The target was a phosphohistidine phosphatase from Hyphomicrobiales, possibly a single domain of the protein. Its site combined a largely hydrophobic helical surface with a neighbouring loop, and the binder was a 112-residue nanobody, numbered here sequentially rather than by an antibody scheme. All structures and outcomes below were computed, and none was measured in an assay.

Target sequence: MRRLLLLRHAKTEPAAPTLEDRTRALIERGRKDAGKIGAYMETHALVPDRVVLSPAKRVQETWKYMASAFKRAPGATTSEQIYAATPHDVLAVILGTPAPAHSLLIVGHNPSLHEVALMLVASGDIDAREMLREKLPTAGLVIIDFAFDDWSKVHPQCGRLERFITPKTLEVGTR

Starting nanobody: EVQLVESGGGLVQAGGSLRLSCVASGITIENAVLAWYRQPPGNERDWVATIFGDLTWYADSVKGRFTVSRDNAKNTLYLQMNSLEPEDTATYYCWDILREIWGQGTLVTVSS

Backbone model:
Amino acid sequence: MRRLLLLRHAKTEPAAPTLEDRTRALIERGRKDAGKIGAYMETHALVPDRVVLSPAKRVQETWKYMASAFKRAPGATTSEQIYAATPHDVLAVILGTPAPAHSLLIVGHNPSLHEVALMLVASGDIDAREMLREKLPTAGLVIIDFAFDDWSKVHPQCGRLERFITPKTLEVGTR
Amino acid sequence: EVQLVESGGGLVQAGGSLRLSCVASGITIENAVLAWYRQPPGNERDWVATIFGDLTWYADSVKGRFTVSRDNAKNTLYLQMNSLEPEDTATYYCWDILREIWGQGTLVTVSS
């Protein structure tokens, strides 16, 4: 079994004409949401074996604040391939993941993360799948399980949506 | 409006070949995640093949016999079927995975 975790970066400051896109930072709500998702992952044994991050500041900060909640945070690799990615670029990272990694977290951007999640999921809780179809919000965490022992066998419609967690679902007390 | 229209089905003898087409309108197929499914008489739909960009995937039952491809200029998805067997008899559908849009289907009958 292999576990894919997809996380859209947390909430950012708005775009500005004088601000390079890569340098847009999280706002206070975004930093808090990243911490909440990190705490959830630690409490529910969801800390991944391997982490791949976009180079964007908003992704790097999302990881920083969520990883602070982990007792043993894994190392993270930054990949330019995840910045301004197509769904094909994201899928290439998944397919190229080494076999010893049993779980992979990718922190990145919409629309590519959302589209990859939708193309891979074929089963799972109906309500969670409907929520995911509607939106992948900032700091939304998608967990997809595959029956394969090799990331290179991942293909569209082969995954089960194990859970879908957002800051809103944590605020309502969803455990 | 997005539509997928299959064609090229028909009656063919075992060992023969057939090429199915799926013409898309309302979308550009180059970046779409497109699949072929088939429904044998009285059975559920089975996955056959998927194409996304330069990546292709096949069900074990068709590997080496079937090839999925696309022509971006014609906005058309193809399924080349070789070494056909009676068990390949089914209605074949194309499907846009992300848009969840199915074609009407084209019937393939393989006689023994």

The first step changed L to G at position 55 of the nanobody, in CDR2, where leucine rested against the target's H88. The variant ranked far worse than the start. It could not be placed reliably on the target, possibly because glycine removed a hydrophobic contact and loosened the loop.

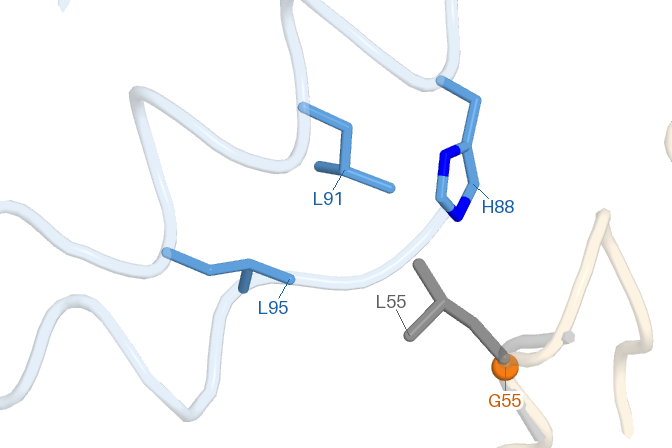
L to G at position 55 near target H88, L91 and L95, with the old side chain gray, the new orange and the target's residues blue. Each close-up shows one of several predicted models, with close polar atoms joined by dashes; a bond that most other predictions lack is treated as absent in the text.

Next came two CDR2 edits, G to S at position 53 and W to L at position 57. Glycine had grazed the target's H88, while tryptophan spanned its L91, H155 and P156. Predicted affinity decreased sharply. No dependable pose emerged; leucine may have been too small to bridge helix and loop, though the serine could also have contributed.

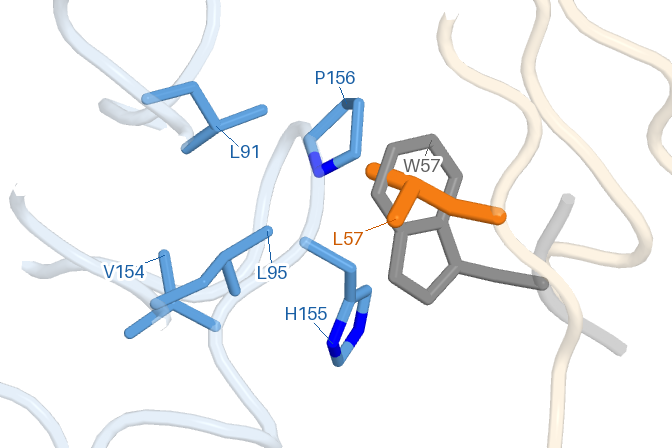
W to L at position 57, with target L91, L95 and V154 to P156.

Another step paired F to L at position 52 with I to V at position 97, in CDR3. Phenylalanine had covered the target's P87, H88, L91 and M119, and isoleucine had met its Q157. This design was predicted to bind much more weakly. Leucine kept only H88 and M119, valine merely brushed the surface, and the binder's V33 lost target P156, suggesting that the smaller side chains underfilled the interface.

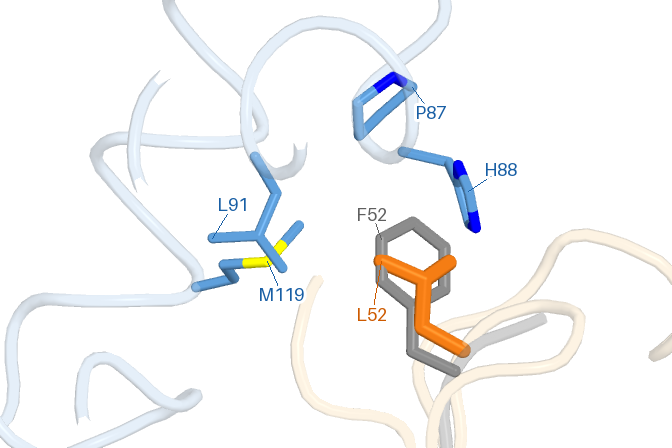
F to L at position 52, with target P87, H88, L91 and M119.

The same phenylalanine was then edited alone, F to I at position 52, and the result ranked far worse. Isoleucine reached only the target's M119, and the binder's V33 again lost P156. Hydrophobicity was evidently not enough: this spot seemed to need a broad, flat ring.

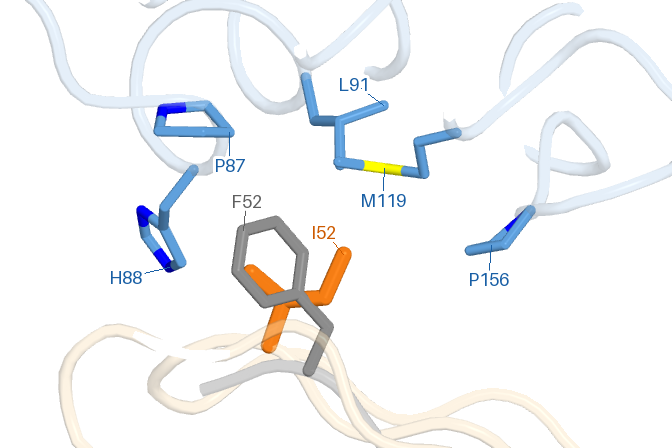
F to I at position 52, with target P87, H88, L91, M119 and P156.

The following step combined T to R at position 50 with E to L at position 100. Threonine had sat against the target's P156, and glutamate had formed a salt bridge with its R133. The pair was predicted to diminish binding greatly. With the pose uncertain, crowding by the long arginine and loss of the salt bridge both remained possible causes.

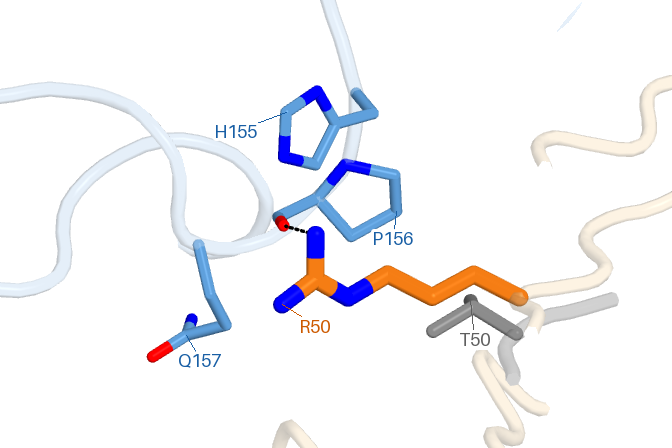
T to R at position 50, with target H155, P156 and Q157.

V to M at position 33, in CDR1, came with F to V at position 52. The original valine had touched the target's M119 and P156, beside the phenylalanine's patch. The design was predicted to bind far worse. Methionine reached target P87, E115 and M119, and the new valine kept H88 and L91, but the binder's W47, W95 and I97 lost the target's loop. The nanobody had apparently shifted toward the helices.

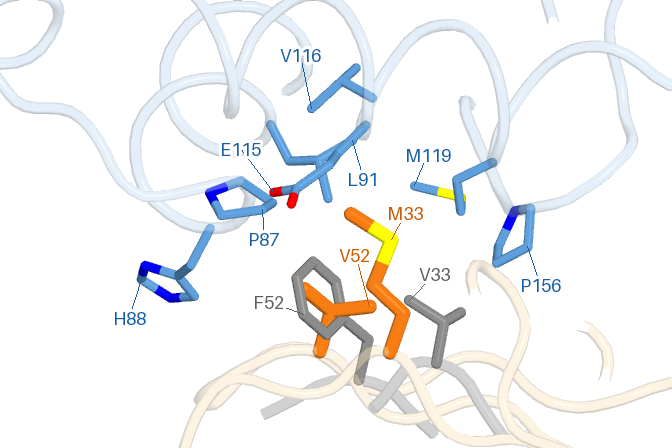
F to V at position 52 and V to M at position 33, with target residues including P87, H88, L91, E115 and M119.

F to S at position 52 and G to R at position 53 then replaced both the ring and the glycine next to the target's H88. Predicted affinity fell steeply. Serine hydrogen-bonded to H88 and arginine lay against it, while the binder's D54 lost its own bond there. Polar contacts with one histidine probably could not replace the ring's wide coverage.

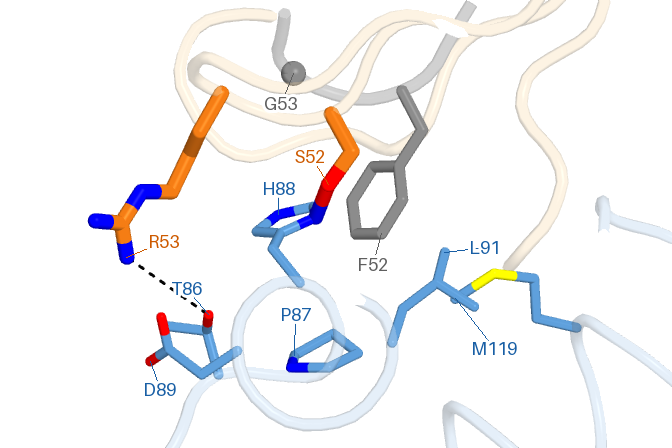
F to S at position 52 and G to R at position 53, with target T86 to D89, L91 and M119.

D to G at position 54 was tried with L to R at position 98. Aspartate had hydrogen-bonded to the target's H88, and leucine had nestled against its L118 and M119. The variant ranked far worse, and no binding arrangement could be trusted. Losing the bond or putting a charge on a hydrophobic patch could each have been responsible.

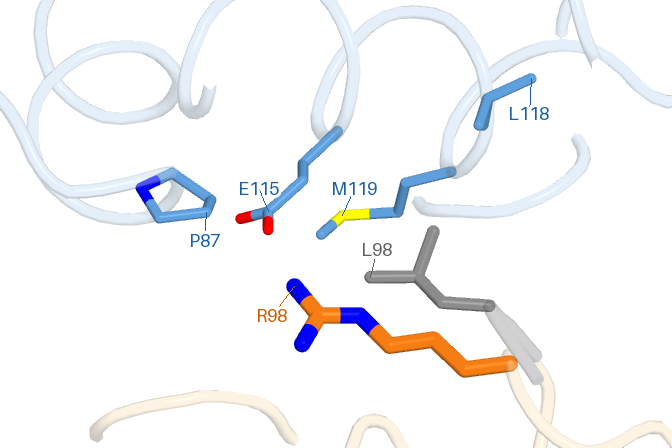
L to R at position 98, with target P87, E115, L118 and M119.

Then came F to Y at position 52 and E to W at position 100, altering the ring over the target's helices and the salt bridge to its R133. The design was predicted to bind better and became the running best, carrying both edits forward. Tyrosine kept P87, H88 and M119 and added a hydrogen bond to the H88 backbone, while tryptophan leaned on R133. The new bond was a plausible benefit, although this step could not separate the edits.

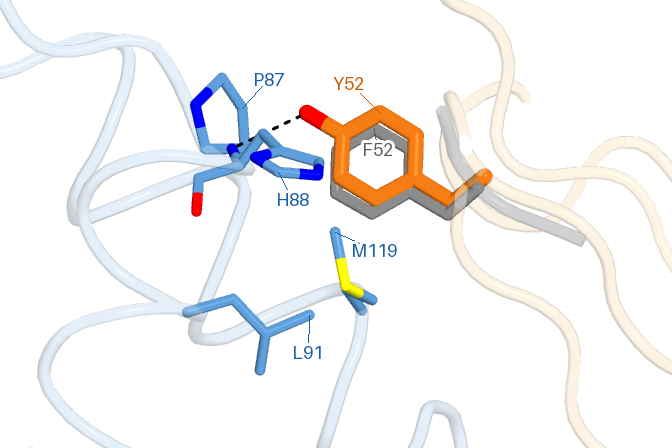
F to Y at position 52, with target P87, H88, L91 and M119.

On that background, W to I at position 57 accompanied L to R at position 98. Tryptophan had bridged the target's helix and loop, and leucine had contacted its E115, L118 and M119. Binding was predicted to be much weaker. The model found no convincing pose, as in the earlier steps that shrank position 57 or charged position 98.

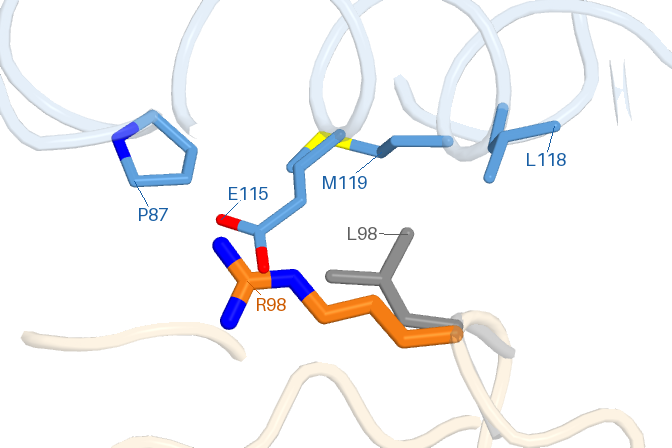
L to R at position 98, laid onto the earlier design's pose, with target P87, E115, L118 and M119.

Y to D at position 52 and I to T at position 97 replaced the ring bonded to the target's H88 and the side chain against its Q157. These edits were predicted to diminish binding severely. Placement was again unreliable, and a small, charged aspartate seemed a poor match for the mostly nonpolar patch.

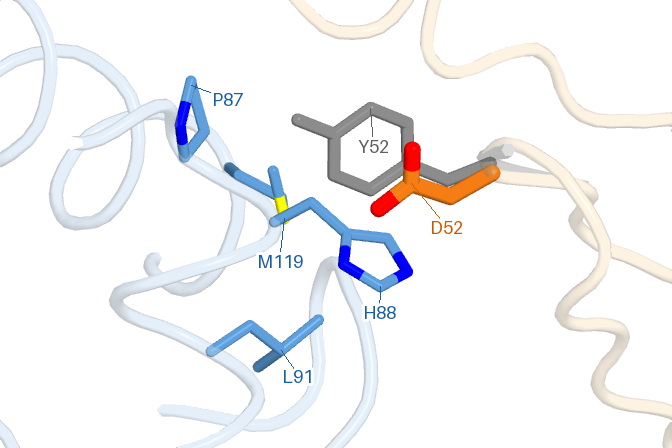
Y to D at position 52, laid onto the earlier design's pose, with target P87, H88, L91 and M119.

The next step made V to I at position 33 and L to F at position 55. Valine had touched the target's M119 and P156, and leucine only its H88. The variant ranked worse than the running best. Phenylalanine extended to target L91 and L95, but isoleucine lost P156, a loss that may have outweighed the gain.

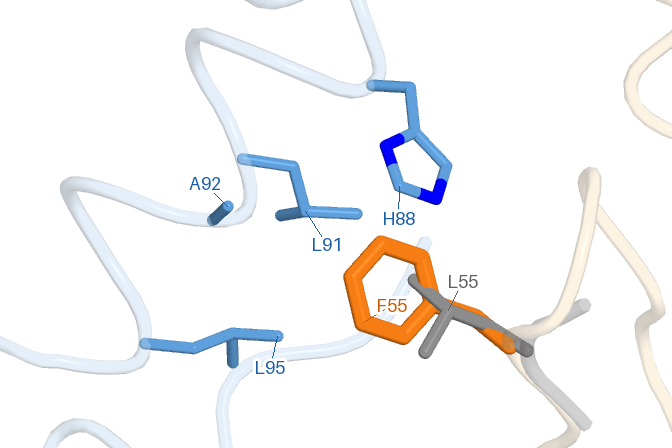
L to F at position 55, with target H88, L91, A92 and L95.

L to F at position 55, beside the target's H88, was tried again, now with W to Q at position 100, where tryptophan lay on target R133. Predicted affinity increased, and both edits entered the running best. Phenylalanine covered H88, L91, A92 and L95, and glutamine hydrogen-bonded to R133. The binder's Y52 also regained L91, and its W57 bonded to the backbone of target V154. Fuller coverage of the helix likely helped, though the contrast with the previous step could reflect position 33, position 100 or both.

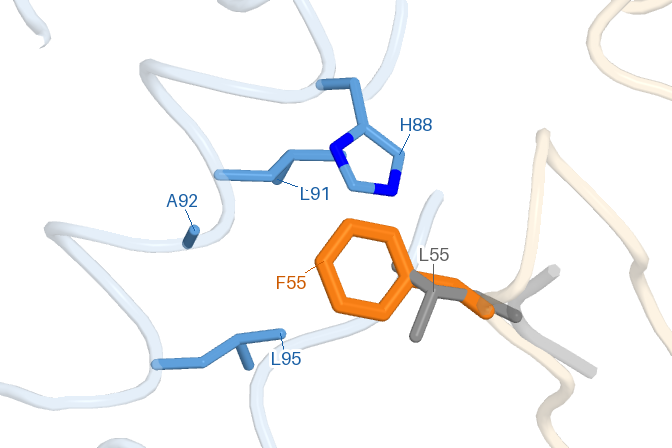
L to F at position 55, with target H88, L91, A92 and L95.

D to G at position 54 was then combined with L to S at position 98, replacing the bond donor's partner at target H88 and the leucine on target E115, L118 and M119. The design was predicted to bind far more weakly. Glycine hardly met H88, serine made no lasting contact, and the binder's Q100 left R133. Two anchors had probably been lost at once.

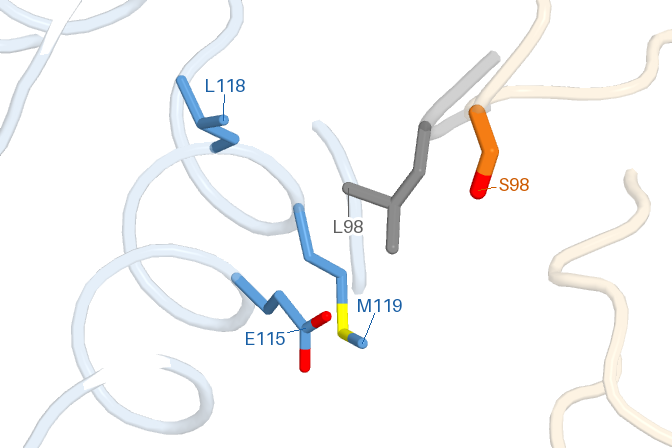
L to S at position 98, with target E115, L118 and M119.

T to S at position 50 and W to H at position 95 changed the residues touching the target's P156 and Q157, respectively. The ranking was essentially unchanged, and neither edit was kept. Serine retained P156, which the binder's I97 now also reached, while histidine had no stable partner. The tryptophan's contact therefore appeared dispensable.

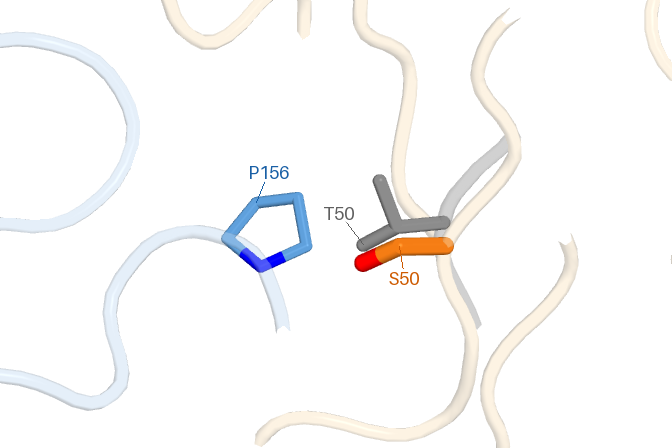
T to S at position 50, with target P156.

Y to F at position 52 and D to E at position 54 altered two residues that hydrogen-bonded to the target's H88. The variant was predicted to bind worse. Phenylalanine preserved the ring's nonpolar contacts, but neither bond survived, and the longer glutamate only skimmed H88. At least one of those bonds probably mattered.

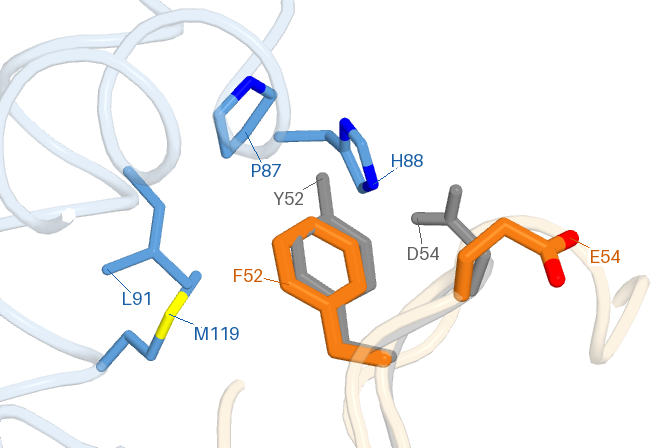
Y to F at position 52 and D to E at position 54, with target P87, H88, L91 and M119.

L to M at position 98 was a lone edit against the target's E115, L118 and M119. It was predicted to boost binding and joined the running best. Methionine touched the same residues, and the binder's Q100 lost R133, so the contacts did not explain the gain. The flexible, unbranched chain may simply have fitted more snugly.

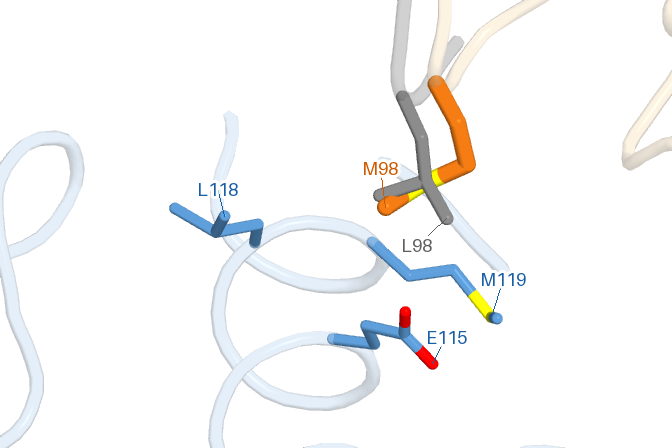
L to M at position 98, with target E115, L118 and M119.

Y to H at position 52 replaced the tyrosine that covered the target's P87, H88, L91 and M119 and bonded to its backbone. The design ranked far worse. Histidine retained only H88, suggesting that a smaller, more polar ring could not span the patch.

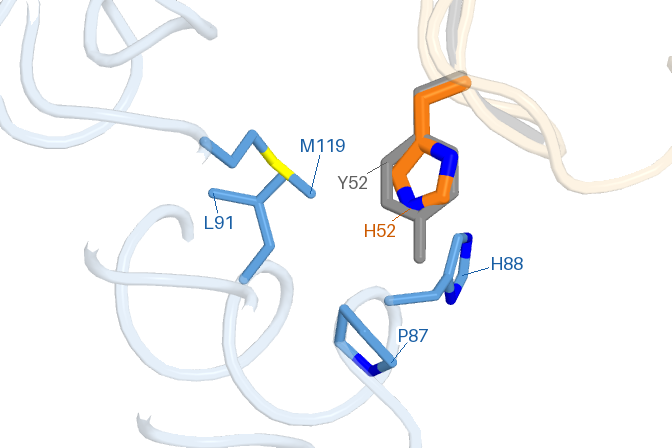
Y to H at position 52, with target P87, H88, L91 and M119.

The best design overall carried Y52, F55, M98 and Q100. It ranked far better than the start, with a confidently predicted interface.

Final nanobody: EVQLVESGGGLVQAGGSLRLSCVASGITIENAVLAWYRQPPGNERDWVATIYGDFTWYADSVKGRFTVSRDNAKNTLYLQMNSLEPEDTATYYCWDIMRQIWGQGTLVTVSS

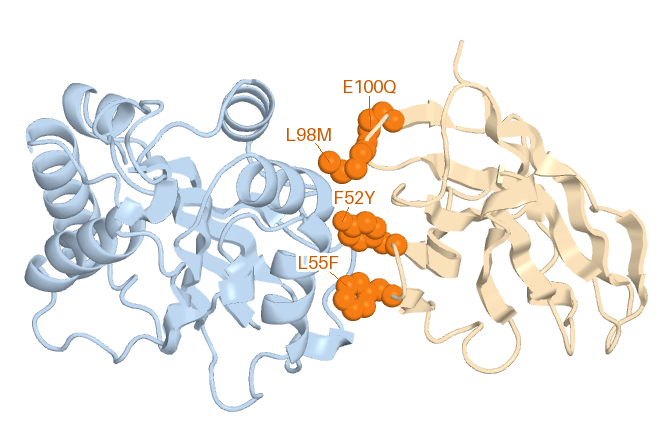
The final complex, with the target pale blue, the binder pale orange and side chains differing from the start as orange spheres.

The predictions favored an aromatic CDR2 against this target: tyrosine at binder position 52 over target P87, H88, L91 and M119, phenylalanine at 55 along the helix, and tryptophan at 57 bridging to the loop. They also favored aspartate at 54, bonded to target H88, and a flexible hydrophobic side chain at 98, ideally methionine. Evidence for positions 54, 55 and 57 came mostly from paired edits.

Binder positions 33 and 50 seemed best kept small, whereas W95 appeared replaceable and contact with target R133 was not required. The changes to avoid, by these predictions, were anything smaller than a six-membered aromatic ring at 52, glycine at 55 and, less certainly, a smaller residue at 57 or a charged or small polar one at 98.